Designing an antibody Fv against a RelE/ParE family toxin

The target is a type II toxin-antitoxin system RelE/ParE family toxin from Eubacteriales, possibly a single domain of it: MKLRYTPEARADVREMLEYIRETLKNPLAANRIAARLLESCSRLKDQPLMGATLAEKVGRETDLRYLISGKHIVFYRVEDDAVSVIRILDGRTNYMRVLFHEQN

The starting Fv, numbered sequentially along each chain: VH: EVQLVESGGGLVQPGGSLRLSCAASGFSFSAFNMVWVRQAPGKGLEWVAFIKAEDGNTYYADTMKGRFTISRDNSKNTLYLQMNSLRAEDTAVYYCTRGNTTGPRRPVWGQGTLVTVSS VL: DIQMTQSPSSLSASVGDRVTITCSASSSVYYVYWYQQKPGKSPKPWIYRTSNLYSGVPSRFSGSGSGTDFTLTISSLQPEDFATYYCQHRGVYSWTFGQGTKVEIK

This is the structural model for those sequences.
Amino acid sequence: MKLRYTPEARADVREMLEYIRETLKNPLAANRIAARLLESCSRLKDQPLMGATLAEKVGRETDLRYLISGKHIVFYRVEDDAVSVIRILDGRTNYMRVLFHEQN
Amino acid sequence: EVQLVESGGGLVQPGGSLRLSCAASGFSFSAFNMVWVRQAPGKGLEWVAFIKAEDGNTYYADTMKGRFTISRDNSKNTLYLQMNSLRAEDTAVYYCTRGNTTGPRRPVWGQGTLVTVSS
Amino acid sequence: DIQMTQSPSSLSASVGDRVTITCSASSSVYYVYWYQQKPGKSPKPWIYRTSNLYSGVPSRFSGSGSGTDFTLTISSLQPEDFATYYCQHRGVYSWTFGQGTKVEIK
């Protein structure tokens, strides 16, 4: 399957890496986290069902699946010909609010 | 192009059995949950059964429990509904569709297959 | 078990009318889905997660609501909008439909 990133997911990654690189002054950690995220997302091309279903976790209907990469959660959806990465969020935040207000 | 084509409907007597098929193409069938929905003549839509993609777990409307079995064959891109102990109230058009709903792209439904349960 | 009740069961309206269809859930739900169906055709998904139009659905359609009360509104009815409309709740692995609302020509 193809792998796609939404504009929001691309912005999530950019914002996260800018924070680690510029605010935390840690470019080596930023590089390692980027590599880990890319590797995790790349596996979805061959294993689209490897992430868990978010619906079971939260007890409400959603097509999203998730996988954990370090302190971050990759939220994605299986589509007709692609896996679409929807958001990449800090697992320690109220990501439910972000996810369920992203309808559109 | 995503396509779903139901088949296997027909006339059957009360107490009889019938197996419906839904042929899928244009998407990675094994990655999607699948659903049967029916509609009796002149009546509304009624959910029948749901089958998960990853583990094949099945879920049924209460009125179908014990009589209907949803299954799938991922090697043939085909969804099935085995219907046993059929009753007159099972007369309906049976549709298949995907259980996953994604973004703004409108999900495809099959054209339906008619099951008539009559003596 | 969630029951979905639509009101009215049918209505007659003229081209250009504003039409509102109500869907009530027996207990609070997160989302409602809407379908359009014309005689002899498969149901068409129309609105997802309460208020989002699928691609190709005209902007005169809207959905709203929360808790137990949801509506589908057509701001100015067109000839192609005469159809039956169904609301739906989705649990994690179960679906429940309303009984439908038929919109007819006056």

Every structure and binding effect described here is a computed prediction, and none has been measured.

1. Problem: Tell me what VL Y93I does to predicted affinity for the target. Solution: It lowers it sharply. Tyr93, in CDR-L3, lies against the target's helical Glu56 and hydrogen-bonds to it. Isoleucine has neither the ring nor the hydroxyl, and the complex can no longer be placed reliably. Losing that support for Glu56 is a plausible cause, and the starting design remains the running best.

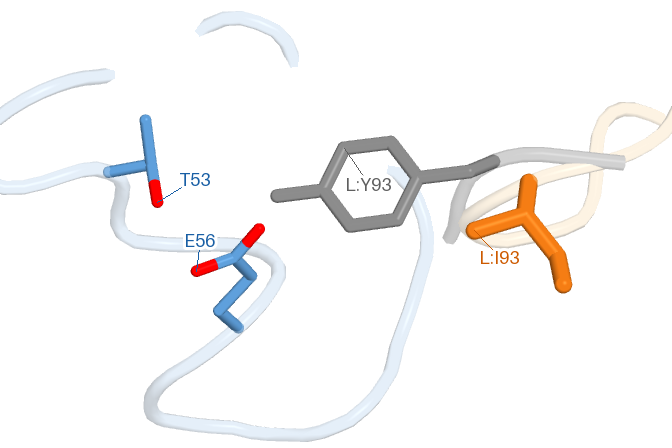
VL Y93I beside target Thr53 and Glu56, with the old side chain gray, the new one orange and target residues blue. Dashes in these pictures mark polar contacts in a single prediction; the text follows the consensus of the predictions, so the two can differ.

2. Problem: True or false: relative to the running best, VH T101Q is predicted to favor binding. Solution: False; binding is about the same. Thr101, in CDR-H3, hydrogen-bonds through its backbone to target Asp63, whereas the longer glutamine simply rests against that residue. VL Arg49 also loses its salt bridge to target Glu61. Neither bond appears essential, and Thr101 stays.

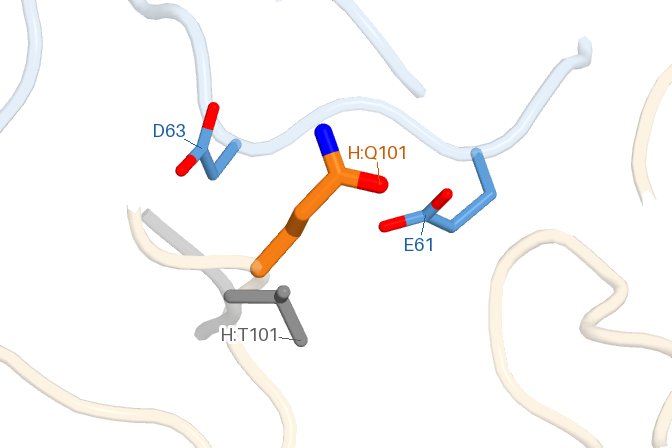
VH T101Q with target Glu61 and Asp63.

3. Problem: Can VL Y31W be regarded as beneficial for engagement of the target? Solution: Yes, it is predicted to help. Tyr31, in CDR-L1, only grazes target Arg60, Glu61 and Phe100. Tryptophan settles against Arg60 and Phe100, its broader ring probably suiting both the flat cationic group and the aromatic one. The gain comes although VL Arg49 loses its salt bridge to Glu61. Trp31 enters the running best.

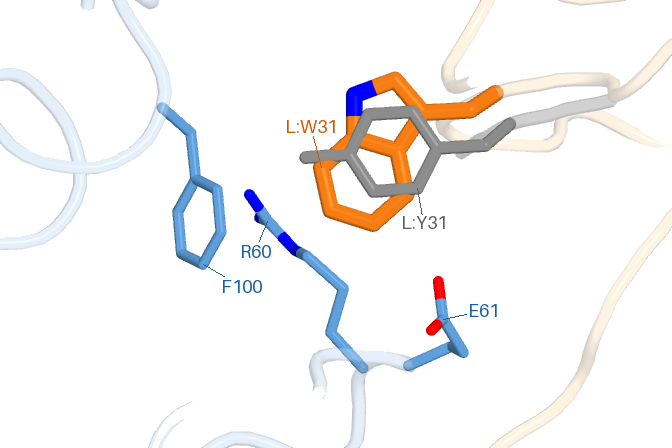
VL Y31W with target Arg60, Glu61 and Phe100.

4. Problem: Does VH T102E cost us anything in predicted binding? Solution: Yes, binding weakens. The backbone of Thr102, in CDR-H3, hydrogen-bonds to target Asp63. Glutamate gives up that bond, lies against Thr62 and Asp63, and brings its negative charge close to Glu61 and Asp63. Repulsion from this acidic target loop probably outweighs a new contact between VL Arg49 and target Phe100. We keep Thr102.

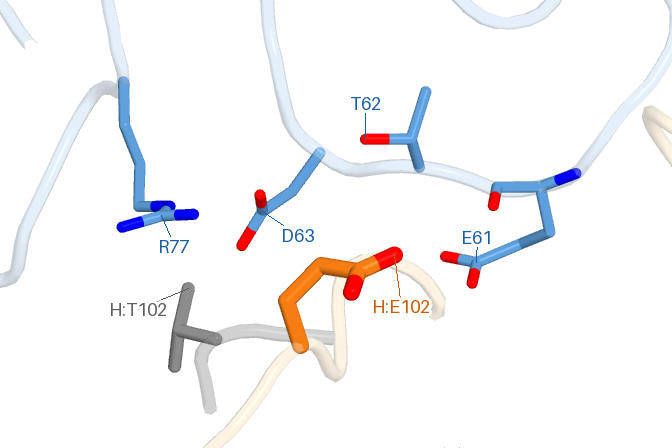
VH T102E with target Glu61, Thr62, Asp63 and Arg77, the old binder overlaid on the new pose.

5. Problem: Is complex formation predicted to be favored or disfavored by VH A31L? Solution: Favored. Ala31, in CDR-H1, hardly reaches target Leu49 and Val78. Leucine extends to both, and to Met1 and Pro48 as well. Covering this hydrophobic patch likely explains the gain, which survives the loss of a contact between VL Val92 and target Arg60. VH Leu31 joins VL Trp31 in the running best.

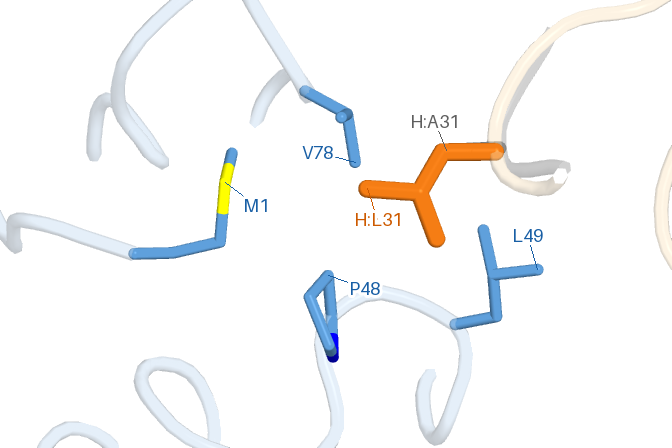
VH A31L with target Met1, Pro48, Leu49 and Val78.

6. Problem: What does VL Y30F do to predicted affinity? Solution: It leaves it essentially unchanged. Tyr30, in CDR-L1, leans on target Arg60, and phenylalanine does likewise, so the hydroxyl seems dispensable. Elsewhere, VH Thr101 gains a hydrogen bond to target Glu61 and VH Thr102 meets target Arg77, with no net benefit. Tyr30 stays.

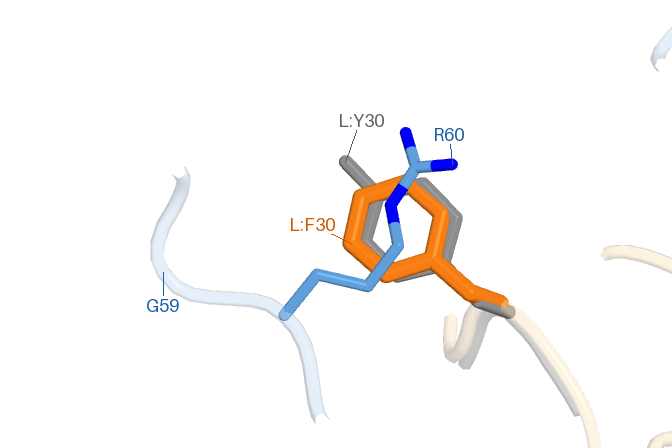
VL Y30F with target Gly59 and Arg60.

7. Problem: True or false: relative to the running best, VH F32V would favor binding. Solution: False; it is predicted to disfavor binding. Phe32, in CDR-H1, sits against target Val78, on a strand, and the adjoining Glu79. Valine makes no lasting contact with the target. It is hydrophobic too, but apparently too short to fill the space. We keep Phe32.

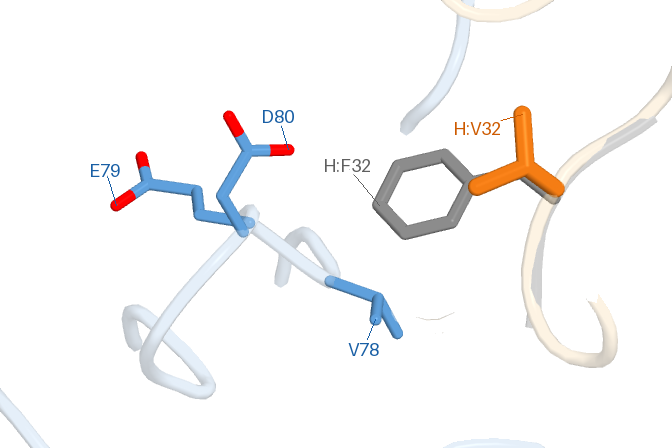
VH F32V with target Val78, Glu79 and Asp80.

8. Problem: Can VH K52Y be regarded as beneficial for engaging the target? Solution: No, it is predicted to be strongly detrimental. Lys52, in CDR-H2, forms a salt bridge with target Glu56, which the uncharged tyrosine only brushes. Glu56 is also the partner of VL Tyr93, so it looks like an anchor held by both chains. Lys52 stays.

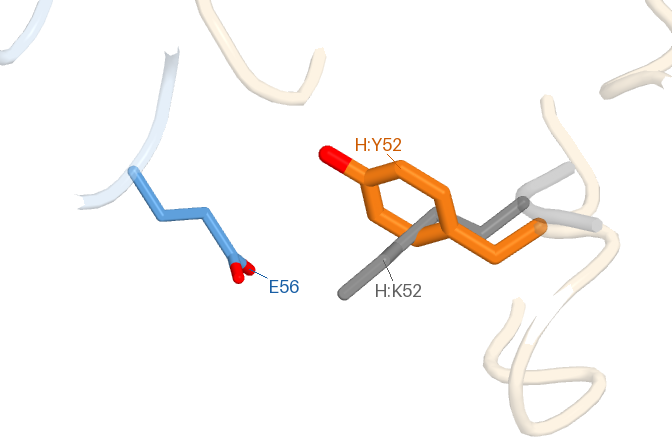
VH K52Y with target Glu56.

9. Problem: Does VL Y30P cost us anything in predicted binding? Solution: No, binding holds. Proline keeps only a faint touch on target Arg60, where tyrosine makes solid contact. Meanwhile VL Val92 comes against Arg60 and VL Tyr33 against target Glu61. These neighbors may compensate, or the ring at position 30 may contribute little. The running best is unchanged.

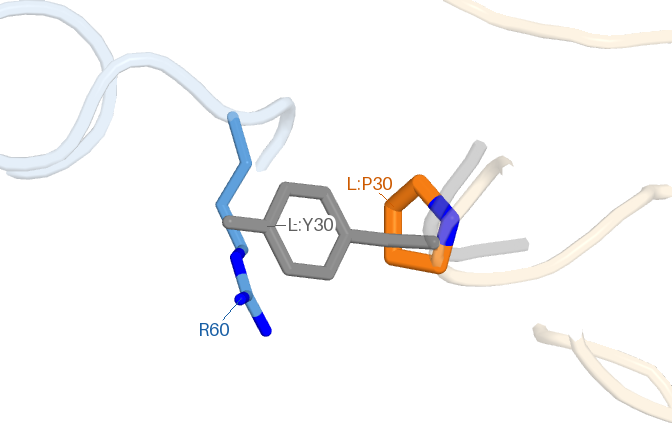
VL Y30P with target Arg60.

10. Problem: Is complex formation predicted to be favored or disfavored by VL Y93A? Solution: Heavily disfavored. Alanine removes the ring and hydroxyl that engage target Glu56, and the modelled arrangement of the complex becomes uncertain. Since a small side chain fares as poorly as the branched isoleucine, the likely problem is the absence of tyrosine itself. We keep Tyr93.

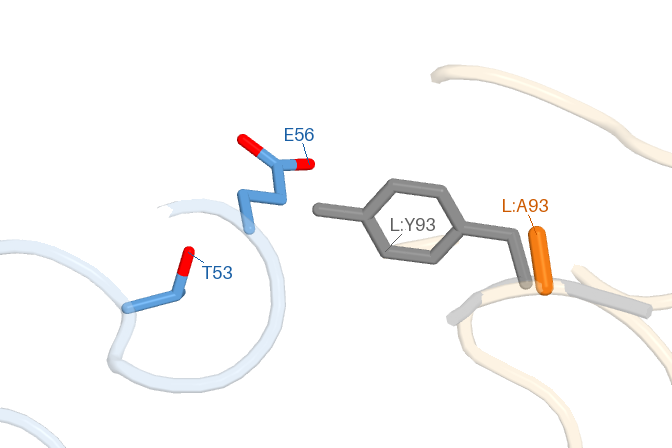
VL Y93A with target Thr53 and Glu56.

11. Problem: Tell me what VL Y30E does to predicted affinity. Solution: It leaves it much as it is. Glutamate preserves tyrosine's contact with target Arg60 and adds a salt bridge to it, but VL Trp31 loses its own contact with that arginine. One interaction may merely be traded for another, and the cost of stripping water from the charges can offset an ion pair. Tyr30 stays.

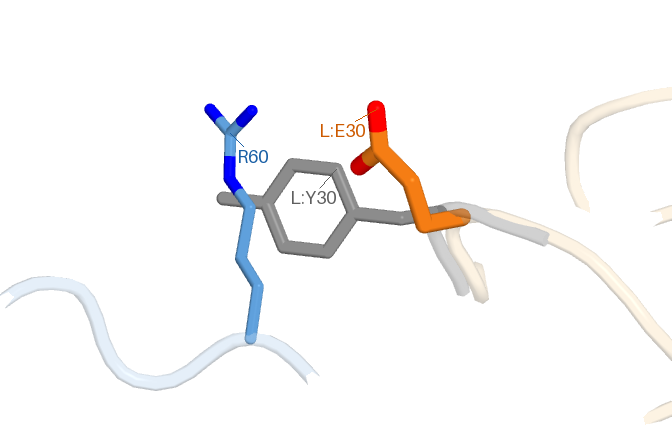
VL Y30E with target Arg60.

12. Problem: True or false: relative to the running best, VH E54G is predicted to favor binding. Solution: True. Glu54, in CDR-H2, forms a salt bridge with target Arg65 in the starting design, but by this step it lies against target Leu49. Glycine scarcely reaches Leu49, so added contact cannot explain the gain. Removing a charge from beside a hydrophobic patch may help, as may a more flexible backbone. Gly54 enters the running best.

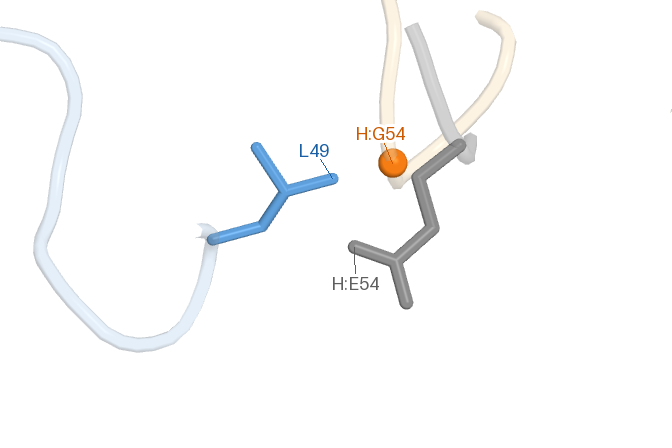
VH E54G with target Leu49.

13. Problem: Can VH F32Y be regarded as beneficial for engagement of the target? Solution: No, it is detrimental in the prediction. Tyrosine makes hydrogen bonds to target Asp80, including its backbone, but gives up phenylalanine's fit against Val78 and Glu79. Valine loses that fit too, which suggests that it matters more here than added polar bonds. We keep Phe32.

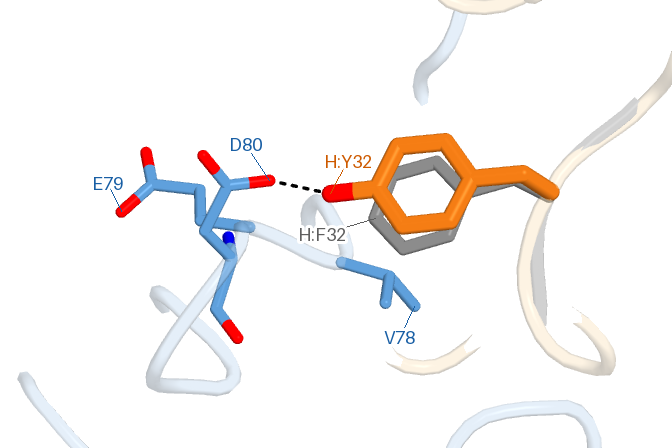
VH F32Y with target Val78, Glu79 and Asp80.

14. Problem: Does VL W31Y cost us anything in predicted binding? Solution: No appreciable cost. Trp31 at this point lies against target Arg60 and Phe100 and hydrogen-bonds to Glu61. Tyrosine instead hydrogen-bonds to Arg60, while VH Thr102 gains a backbone hydrogen bond to target Asp63. This reverses step 3 without an evident penalty, so tryptophan's advantage may depend on the rest of the design. Trp31 stays in the running best.

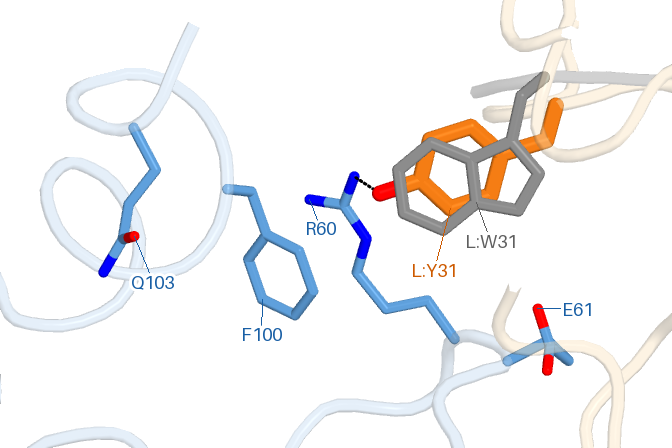
VL W31Y with target Arg60, Glu61, Phe100 and Gln103.

15. Problem: Is complex formation predicted to be favored or disfavored by VL Y30N? Solution: Neither. The small, polar asparagine rests against target Arg60 as tyrosine does. With phenylalanine, proline and glutamate also tolerated, this position seems to ask for no particular chemistry. We keep Tyr30.

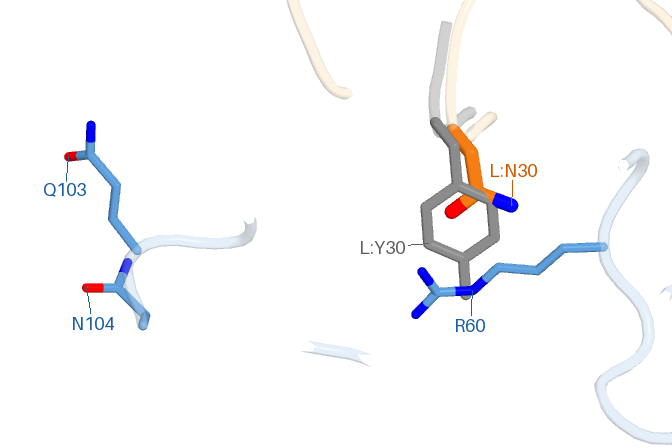
VL Y30N with target Arg60, Gln103 and Asn104.

16. Problem: What does VH R105N do to predicted affinity? Solution: It makes little difference. Arg105, in CDR-H3, forms a salt bridge with target Asp80. Asparagine instead hydrogen-bonds to the backbone of Val78 and Asp80 and touches Glu79, which VH Pro104 now meets as well. These contacts plausibly make up for the lost ion pair. Arg105 stays.

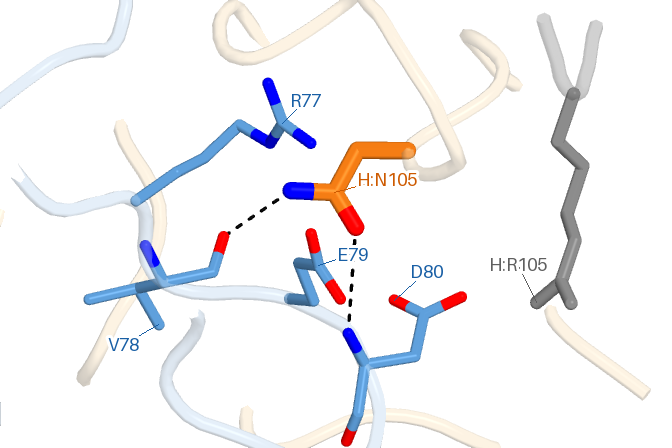
VH R105N with target Arg77, Val78, Glu79 and Asp80, the old binder overlaid on the new pose.

17. Problem: True or false: relative to the running best, VL R90I would favor binding. Solution: False; predicted binding is far weaker. Arg90, in CDR-L3, lies against target Glu61. So does isoleucine, and VL Arg49 even gains a contact with target Phe100, so the contacts do not explain the drop. Arginine may offset the nearby negative charge or support the shape of its own loop. We keep Arg90.

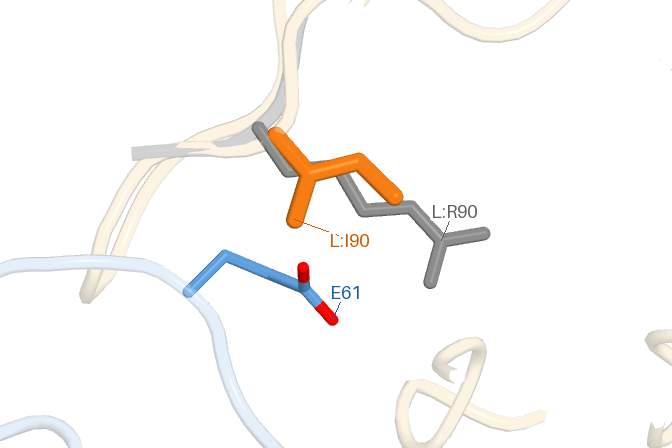
VL R90I with target Glu61.

The best design overall carries VH A31L + VH E54G + VL Y31W. It is predicted to bind far better than the starting Fv, with a confidently modelled interface.

Its sequence: VH: EVQLVESGGGLVQPGGSLRLSCAASGFSFSLFNMVWVRQAPGKGLEWVAFIKAGDGNTYYADTMKGRFTISRDNSKNTLYLQMNSLRAEDTAVYYCTRGNTTGPRRPVWGQGTLVTVSS VL: DIQMTQSPSSLSASVGDRVTITCSASSSVYWVYWYQQKPGKSPKPWIYRTSNLYSGVPSRFSGSGSGTDFTLTISSLQPEDFATYYCQHRGVYSWTFGQGTKVEIK

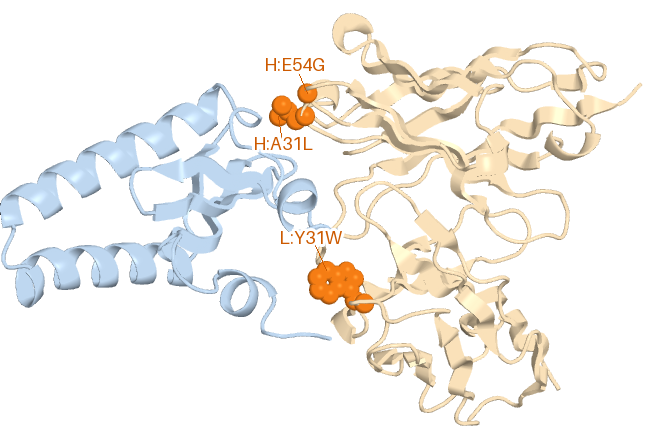
The final complex, with the target pale blue, the binder pale orange and the side chains that differ from the start shown as orange spheres.

What does this target want from a binder? The predictions favor holding its Glu56 from both chains, with a positive lysine at VH 52 and a hydrogen-bonding tyrosine at VL 93, and keeping arginine at VL 90 beside its Glu61. Replacements at these three positions bring the largest predicted losses. The target surface formed by Met1, Pro48, Leu49, Val78 and Glu79 suits hydrophobic side chains with enough reach, namely leucine at VH 31 and phenylalanine at VH 32. Nearby, glycine is preferred to glutamate at VH 54.

Tryptophan at VL 31 covers target Arg60 and Phe100, although tyrosine does about as well in the final setting. VL Tyr33 hydrogen-bonds to target Glu61, and VH Arg98 pairs with target Asp80, but neither is tested by replacement. VL 30 accepts varied side chains, VH 101 tolerates glutamine, and VH 105 tolerates asparagine.

The predictions argue against placing a negative charge at VH 102, where threonine hydrogen-bonds to the target's acidic Glu61–Asp63 loop, and against shrinking VH Phe32 or adding a hydroxyl to it. They also caution against judging a replacement by a new hydrogen bond or salt bridge without asking which contacts it displaces.